Design review: an antibody Fv against a Tissierellales acyl carrier protein

The target is an acyl carrier protein from Tissierellales, a member of a family of small proteins that carry growing acyl chains during fatty acid synthesis. The sequence may be one domain of it. The binder is an antibody Fv, a VH and a VL of 220 residues together. Every structure and every binding effect described here was computed; nothing was measured, and whether any of these designs really binds is unknown.

Target sequence: MDKKEIVQSLKKIFSKYFNIDEEFKEENFDKALTGFFSFDYSDLVYLYILIEEIFNITIDGRQLREYRFNTVNGIVKVVMESMPI

Starting binder sequence, VH then VL: VH: DVQLQESGPSLVKPSQTLSLTCSVTGDSLSPGGWSWIRKFPGNRLEYMGYVSYSGSTSYNPSLKSRISITRDTSKNQYYLDLNSVTTEDTATYYCANRALTYWGQGTLVTVSA VL: DIVLTQSPATLSVTPGNSVSLSCRASQSVFFLLHWYQQKSHESPRLLIKAVSYLMSGIPSRFSGSGSGTDFTLSINSVETEDFGMYFCQQNYSKYPTFGGGTKLEIK

Computed backbone of the complex, before any changes:
Amino acid sequence: MDKKEIVQSLKKIFSKYFNIDEEFKEENFDKALTGFFSFDYSDLVYLYILIEEIFNITIDGRQLREYRFNTVNGIVKVVMESMPI
Amino acid sequence: DVQLQESGPSLVKPSQTLSLTCSVTGDSLSPGGWSWIRKFPGNRLEYMGYVSYSGSTSYNPSLKSRISITRDTSKNQYYLDLNSVTTEDTATYYCANRALTYWGQGTLVTVSA
Amino acid sequence: DIVLTQSPATLSVTPGNSVSLSCRASQSVFFLLHWYQQKSHESPRLLIKAVSYLMSGIPSRFSGSGSGTDFTLSINSVETEDFGMYFCQQNYSKYPTFGGGTKLEIK
Repeated sequence: MDKKEIVQSLKKIFSKYFNIDEEFKEENFDKALTGFFSFDYSDLVYLYILIEEIFNITIDGRQLREYRFNTVNGIVKVVMESMPI
Repeated sequence: DVQLQESGPSLVKPSQTLSLTCSVTGDSLSPGGWSWIRKFPGNRLEYMGYVSYSGSTSYNPSLKSRISITRDTSKNQYYLDLNSVTTEDTATYYCANRALTYWGQGTLVTVSA
Repeated sequence: DIVLTQSPATLSVTPGNSVSLSCRASQSVFFLLHWYQQKSHESPRLLIKAVSYLMSGIPSRFSGSGSGTDFTLSINSVETEDFGMYFCQQNYSKYPTFGGGTKLEIK
């Protein structure tokens, strides 16, 4: 699965579960979920749950720290690392 | 809905290879992959490893010299091979998705002379 | 490896009473701690993900709490269908590990 496919899946997740549509643009992919996207801590935990389930992956503690799971681009990097080519 | 079903022999002799199949329905594409877990007598659970849709693998280091997990995407099947088994490999074997949210029914494999 | 220690090993309870099951990790697992139920002759069933997130279809009498190294699964007003094994599981480390389990049985 390449970066574009991951971003398309994330777009559906943000739309369906968080009602974020127009804000989900590449220009905002380095902005903090807890800032620009108004996520609280429970939203981040819920997003983590959805990503593991939908992508069928496991996200460990190193990945959460190193890739800053608080941005869309950080999430893309976590998903790409967890799904080796 | 995703459904998983393990199959294979229930009795394996020591030093042989334990070979199991996981058949998956309801999901023809799963980029995250599929895992094998086993439960020993006495209720101890051990994660064994996974194989992704692309064929990439990750194995528990305690098993790395003996374990192989492979897949056939045309059949939606995932395979566990565990080499050189001993009676200590007697367990119930489960397949599951990588996130461990969907589990098969499990199959008991006894290793006995 | 991260060791998860569950206590007690066996918990006897009269239906209608409430119980708490403990899981202690040998090092912090952040929120990457999950709870499974396994009844006789069944596969494990995910009850609670990420400490406190109740999975769809799980009764609201189940709840989870804790952080870091000390986690609790609580069952308010235990019902007869709740008896069985309960396992905690972490995936903070690269390879998941499971607790030794708590057997919930009728008193």

Residues are numbered sequentially along each chain. The site combines helical residues (Y41, V45, Y46, Y48, I49, E52, I54, F55, G61, R62, L64, R65, S82) with loop residues (M1, N56 to D60, M83, P84). It is greasy and rich in tyrosine, with charges at E52, D60 and R65. In the starting model, VH covered the N56 to T58 loop and the chain end near P84. VL lay over the helical face, from Y46 and I49 across to L64 and R65. Each step below was compared with the parent sequence, meaning the best design so far.

1. The change was VL L32→H, in CDR-L1. L32 packed against target Y48, D60 and L64, a mostly greasy pocket with one acid at its edge. Predicted binding was reduced, and the parent sequence was kept. The model gave no reliable placement for H32, so its contacts are unknown. A likely reason is that histidine is more polar than leucine and suits L64 and the ring of Y48 less well.

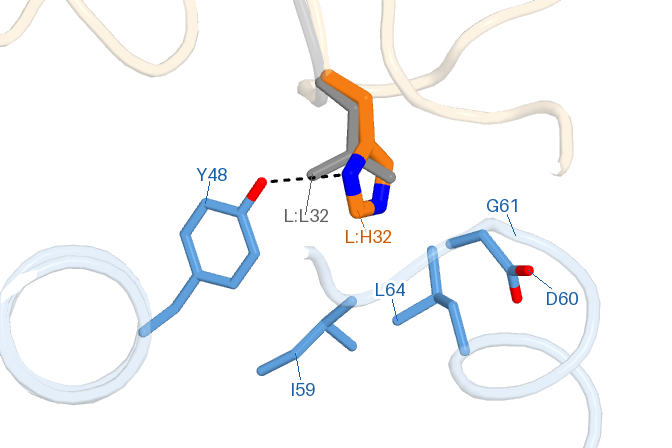
VL L32→H beside target Y48, D60 and L64, with the old side chain in gray, the new one in orange and the target's residues in blue. These views use one predicted model apiece and draw its polar contacts as dashes; the discussion ignores those that don't recur across predictions.

2. The change was VH A99→S, in CDR-H3. A99 made only light contact with target E52, N56, I57 and T58. Predicted binding was unchanged, so the parent sequence stayed in place. S99 touched the same four residues just as lightly. The added hydroxyl is small and found no new hydrogen bond in the model, which probably explains why so little happened.

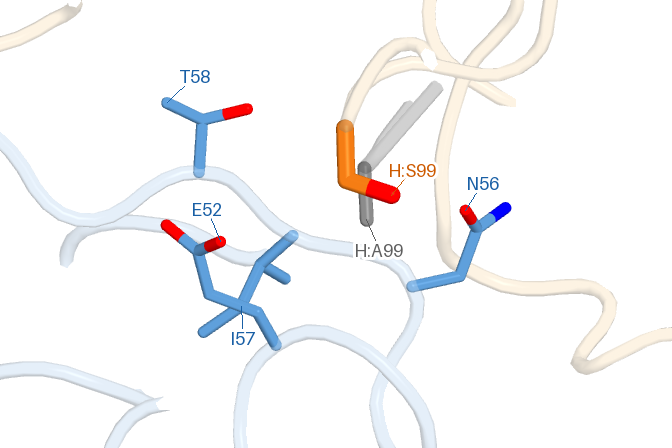
VH A99→S near target E52, N56, I57 and T58.

3. Four changes came together: VH G32→L + VH S56→R + VL F30→Y + VL L32→F. G32, in CDR-H1, lightly touched target F55, N56, I57 and M83. S56, in CDR-H2, packed on P84. In CDR-L1, F30 packed on L64, and L32 on Y48, D60 and L64. Predicted affinity fell sharply, and none of the four was carried forward. The new contacts could not be modelled reliably. Every replacement is larger than the residue it replaced, so crowding is a plausible cause, but the step cannot say which change mattered.

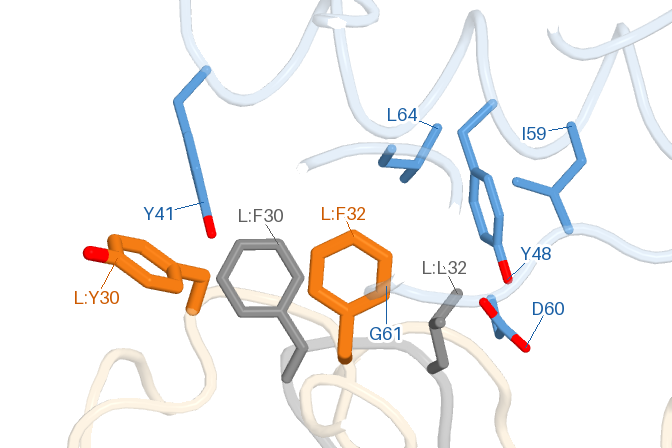
VL L32→F and VL F30→Y facing target Y41, Y48 and L64.

4. The next four were VH G33→D + VL A50→T + VL Y53→Q + VL Y92→K. The backbone of G33 hydrogen-bonded to target N56. A50 packed on Y48 and I49, and Y53 on Y46 and I49. Y92 packed on G61, shared a backbone-to-backbone hydrogen bond with it, and hydrogen-bonded to R65. A large drop in predicted binding followed, and the parent sequence was retained. No dependable pose was available for the new residues. One possible contributor is K92, which would put a positive charge near the positive R65; the other three changes cannot be separated from it.

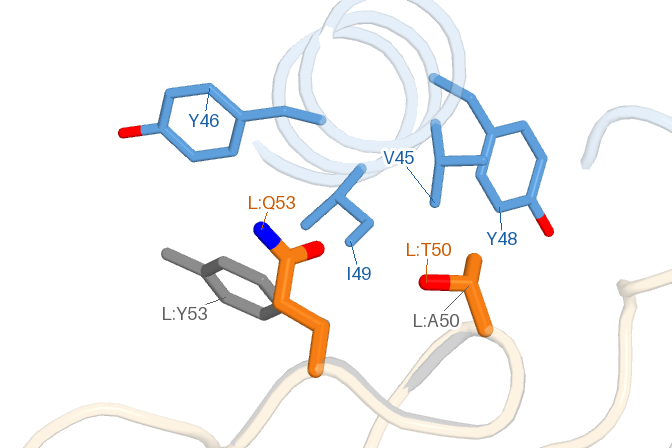
VL Y53→Q and VL A50→T, laid onto the earlier design's pose, near target Y46, Y48 and I49.

5. This step joined VH G32→R + VH S56→I + VL K49→V + VL N91→V. G32 touched target F55, N56, I57 and M83 lightly, while S56 packed on P84. K49, a framework residue, packed on I49 and E52 and formed a salt bridge with E52. N91, in CDR-L3, hydrogen-bonded to Y48 and E52 and packed on T58. Predicted affinity was much lower, leaving the parent sequence as before. The variant's contacts remain uncertain. Valine cannot replace the salt bridge of K49 or the side-chain hydrogen bonds of N91, which may account for part of the loss.

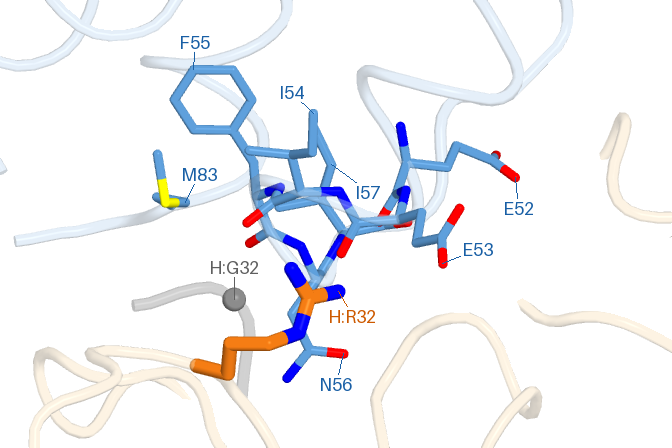
VH G32→R, laid onto the earlier design's pose, near target F55, N56, I57 and M83.

6. The change was VH Y102→H, at the end of CDR-H3. Y102 only brushed target E53. Predicted binding was unchanged, and Y102 was kept. H102 had no lasting contact with the target. The simplest inference is that a residue at the rim, with so little to lose, matters little to the interface.

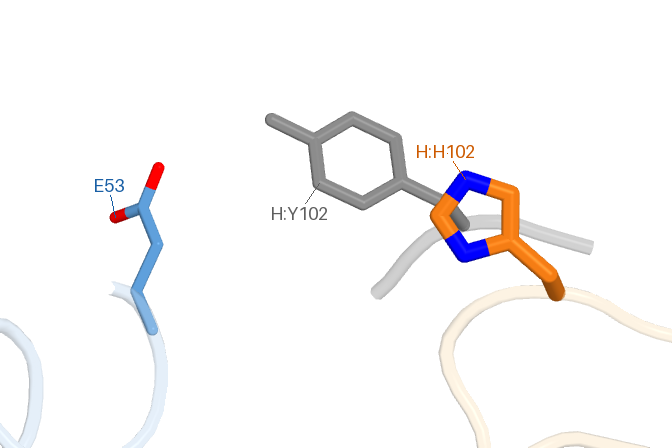
VH Y102→H near target E53.

7. The change was VL N91→Y, in CDR-L3. N91 hydrogen-bonded to target Y48 and E52 and packed on T58. Predicted affinity fell, and N91 stayed. Where Y91 would sit was not settled by the model. Tyrosine is much bulkier than asparagine, so it may not fit in the space between these residues.

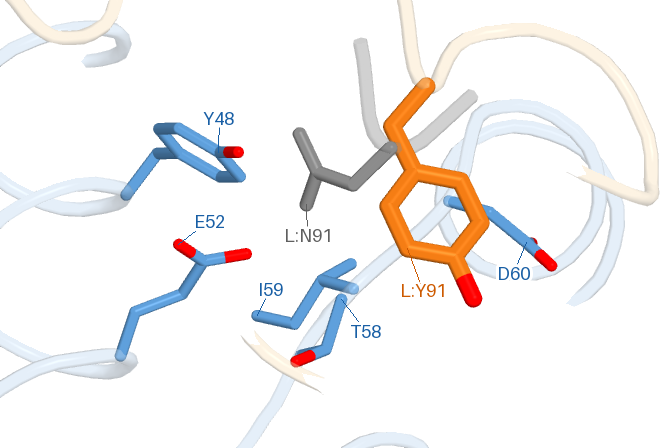
VL N91→Y near target Y48, E52 and T58.

8. Four changes were combined: VH S56→L + VL F31→I + VL N91→S + VL S93→D. S56 packed on target P84. F31 packed on Y41, V45, Y48 and L64. N91 held its hydrogen bonds to Y48 and E52 and its packing on T58, and S93 lightly touched D60. Predicted binding was improved, and all four entered the parent sequence. L56 still packed on P84, I31 grazed Y41, S91 lightly touched Y48, I59, D60 and G61, and D93 had no steady contact. VH R98 gained a hydrogen bond to T58, while VL A50 lost its packing on Y48. A greasier residue against P84 may have helped, but VL gave up contacts, so the contact list does not fully explain the gain, and no single change can be credited.

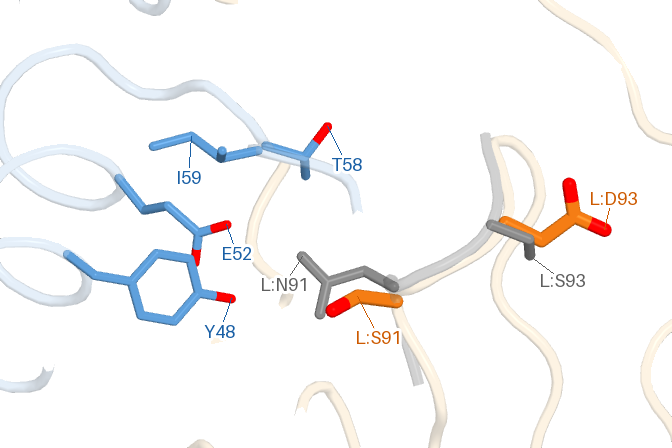
VL N91→S and VL S93→D near target Y48, E52, T58 and I59.

9. The change was VL P96→I, in CDR-L3. P96 had no steady contact with the target. Predicted binding was improved again, and I96 joined the parent sequence. I96 itself only skimmed T58. The larger differences were in VH: N97 now hydrogen-bonded to and packed on N56, and the backbone of A99 also hydrogen-bonded to N56. R98 lost its hydrogen bond to T58, and VL K49 its packing on Y48. As I96 touches so little, its benefit is probably indirect, through firmer contact between CDR-H3 and N56.

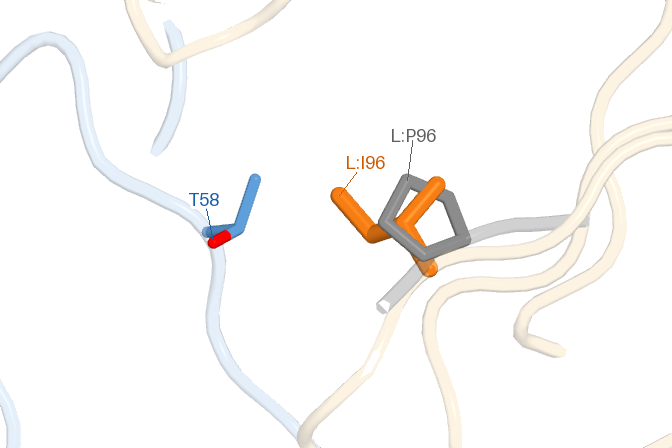
VL P96→I near target T58.

10. The changes were VH P31→E + VH G32→K + VL Y92→F + VL D93→I. P31 packed on target M83, and G32 lightly touched F55, N56, I57 and M83. Y92 packed on G61, paired with its backbone and hydrogen-bonded to R65; D93 lightly touched D60. Predicted affinity dropped steeply, and the parent sequence was left alone. The new side chains had no trustworthy placement. Phenylalanine lacks tyrosine's hydroxyl, and E31 would set a charge against the greasy M83; either could contribute, but the step does not separate them.

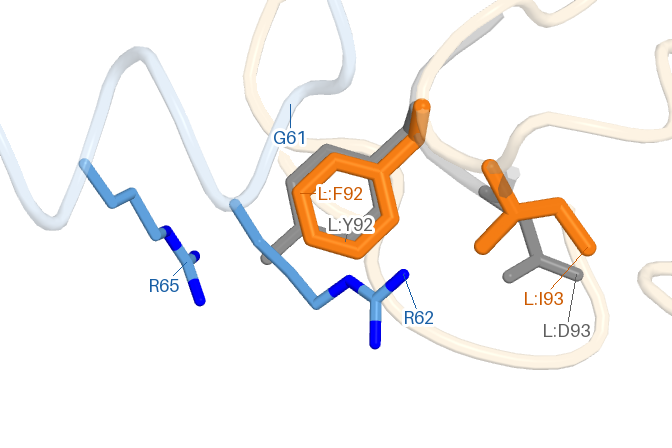
VL Y92→F and VL D93→I near target G61, R62 and R65.

11. The change was VH R98→K, in CDR-H3. The backbone of R98 hydrogen-bonded to target N56, and its side chain packed on N56 and I57 and hydrogen-bonded to the backbone of S82. Predicted binding was greatly reduced, so R98 remained. K98 kept the backbone bond to N56, added one to T58 and still packed on N56, I57 and T58, but the bond to S82 was gone. N97 and A99 also lost their hydrogen bonds to N56. New packing by VH S52 on P84, VH A99 on E52 and VL K49 on Y48 did not make up for this. Both side chains are positive, so charge alone seems not to be enough; arginine's larger hydrogen-bonding group is the likely difference.

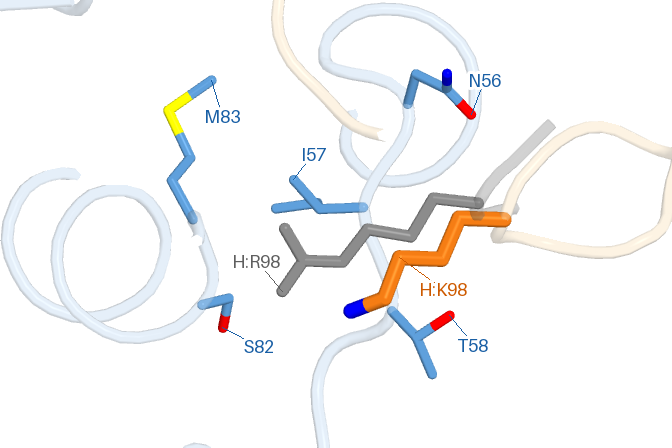
VH R98→K near target N56, I57, T58 and S82.

12. The change was VL F30→L, in CDR-L1. F30 packed on target L64. Predicted affinity fell by a wide margin, and F30 was retained. L30 packed on R65 instead of L64, and the backbone of VH R98 gained a hydrogen bond to T58. Leucine is greasy but smaller and has no aromatic ring, which suggests that the broad face of phenylalanine matters against L64.

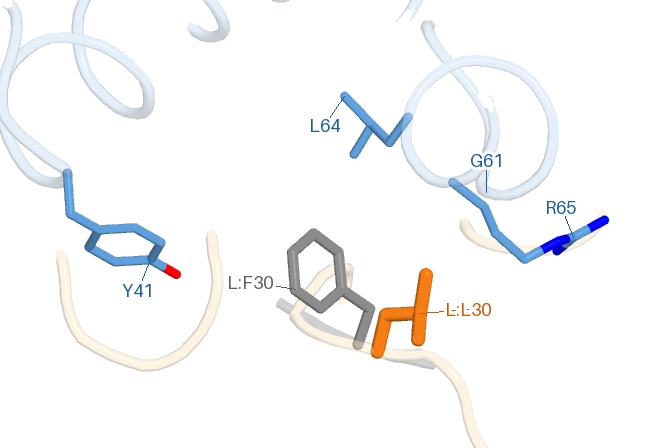
VL F30→L near target L64 and R65.

13. Here the set was VH G33→Y + VL F30→E + VL A50→L + VL Y53→G. The backbone of G33 hydrogen-bonded to target N56, F30 packed on L64, A50 on Y48 and I49, and Y53 on Y46 and I49. Predicted binding was far weaker, and the parent sequence was unchanged. The variant's contacts could not be assigned. E30 would bring charge to a greasy contact and G53 would remove a side chain that packs, so both may have hurt, though neither was tested alone.

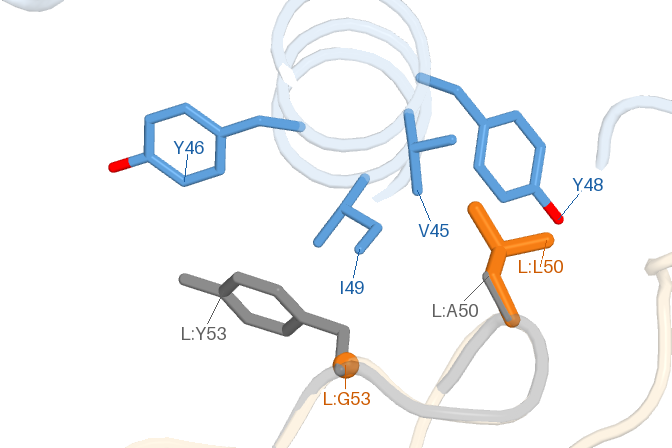
VL A50→L and VL Y53→G, laid onto the earlier design's pose, near target Y46, Y48 and I49.

14. Tried together were VH P31→L + VH G32→S + VL K49→V + VL A50→S. P31 packed on target M83, and G32 lightly touched F55, N56, I57 and M83. K49 packed on I49 and E52 and held its salt bridge to E52, and A50 packed on Y48 and I49. The result was a large fall in predicted affinity, and nothing was carried over. New contacts were again unresolved. Loss of the E52 salt bridge is a reasonable suspect, since valine has no charge, but it shares the step with three other changes.

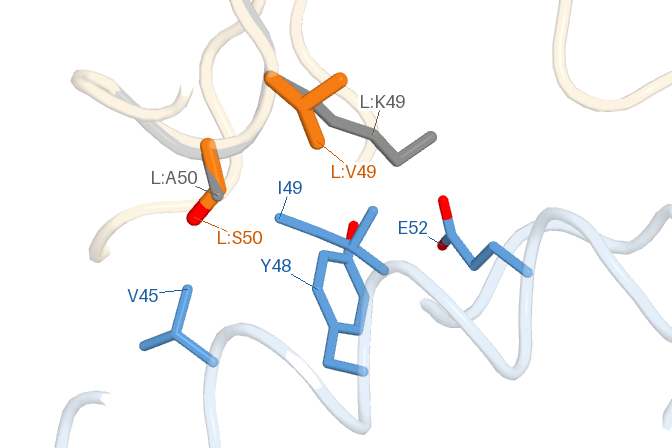
VL K49→V and VL A50→S, laid onto the earlier design's pose, near target Y48, I49 and E52.

15. The changes were VH L29→Y + VH S30→D + VL L32→Y + VL S91→N. L29 lightly touched target N56. The side chain of S30 hydrogen-bonded to the backbone of I54, F55 and N56 and packed on F55. L32 packed on Y48, D60 and L64, and S91 lightly touched Y48, I59, D60 and G61. Predicted binding was strongly reduced, and the parent sequence held. No firm contacts could be read for the variant. The larger, more polar Y32 may fit poorly where leucine packed, but blame cannot be divided among the four.

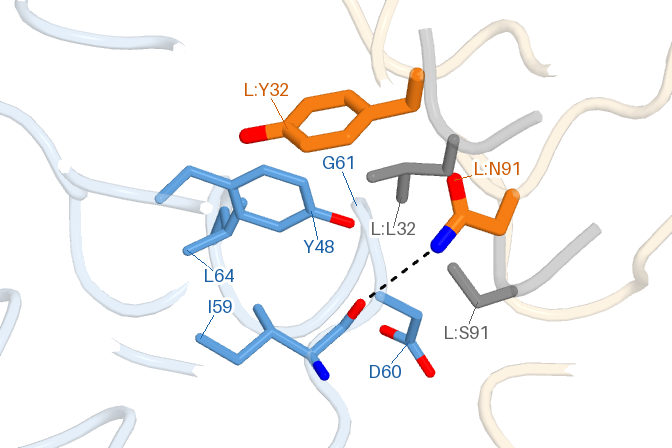
VL L32→Y and VL S91→N near target Y48, D60, G61 and L64.

16. The changes were VH G32→R + VH G33→V + VL F30→L + VL H34→F. G32 lightly touched target F55, N56, I57 and M83, the backbone of G33 hydrogen-bonded to N56, F30 packed on L64, and H34 lightly touched Y48. Predicted affinity was far lower, and the parent sequence stood. The model left the new contacts undefined. F30→L was already costly by itself in step 12, so it probably contributed here; the share of the others is unknown.

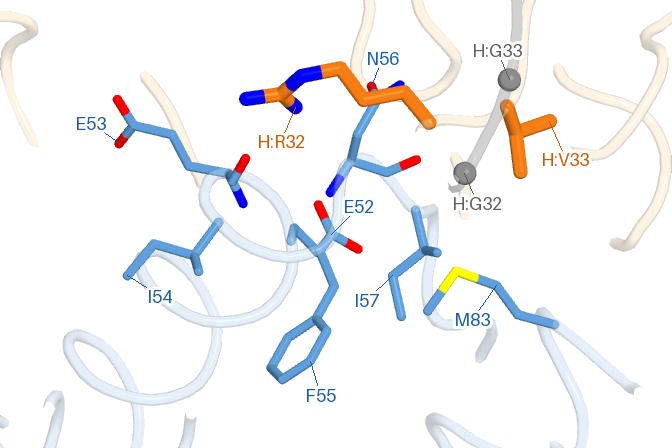
VH G32→R and VH G33→V, laid onto the earlier design's pose, near target F55, N56, I57 and M83.

The best design overall is therefore the parent sequence set in step 9. It carries VH S56→L and VL F31→I, N91→S, S93→D and P96→I, and its predicted binding is much improved over the starting design.

Best design, VH then VL: VH: DVQLQESGPSLVKPSQTLSLTCSVTGDSLSPGGWSWIRKFPGNRLEYMGYVSYSGLTSYNPSLKSRISITRDTSKNQYYLDLNSVTTEDTATYYCANRALTYWGQGTLVTVSA VL: DIVLTQSPATLSVTPGNSVSLSCRASQSVFILLHWYQQKSHESPRLLIKAVSYLMSGIPSRFSGSGSGTDFTLSINSVETEDFGMYFCQQSYDKYITFGGGTKLEIK

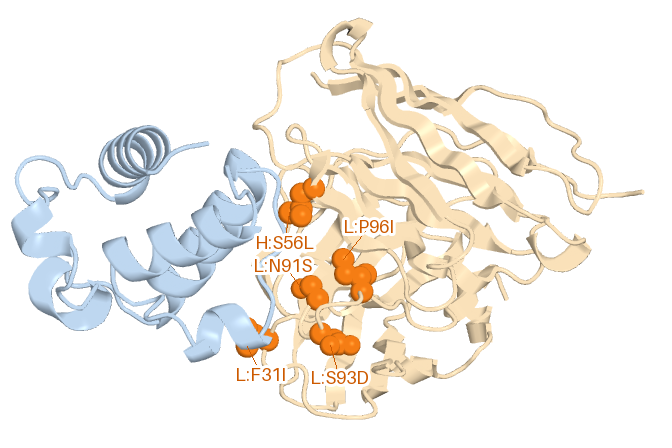
The whole complex, with the target in pale blue, the binder in pale orange and the side chains that differ from the start as orange spheres.

What this target wants from a binder, as far as the predictions favor anything, is a greasy, closely fitted VL and a VH that grips the N56 loop. The clearest evidence comes from changes made alone. At VL 30 they favor phenylalanine against L64, since leucine was much worse. At VH 98 they favor arginine, whose side chain reaches the backbone of S82, and lysine was no substitute. At VL 32 leucine suits Y48 and L64 better than histidine, and at VL 96 isoleucine is preferred to proline. At VL 91 tyrosine was too much in place of asparagine; serine is in the best design, but it arrived with other changes. VH 99 and VH 102 tolerated the one swap each received in the starting design.

Other positions carry more doubt, because they changed only in groups. Leucine at VH 56 packs on P84 in the best design, whereas arginine and isoleucine there appeared only in sets that did badly. Every set that altered VH G32 or G33, or VL K49, A50, Y53 or Y92, was much worse. The cautious course is to keep the small glycines and A50, the positive K49 opposite E52, and the tyrosines at 53 and 92 that meet Y46, I49, G61 and R65. The predictions advise against bulk or charge in the tight, greasy parts of the site, and against giving up the side chains that pair with E52, R65 and the backbone of S82.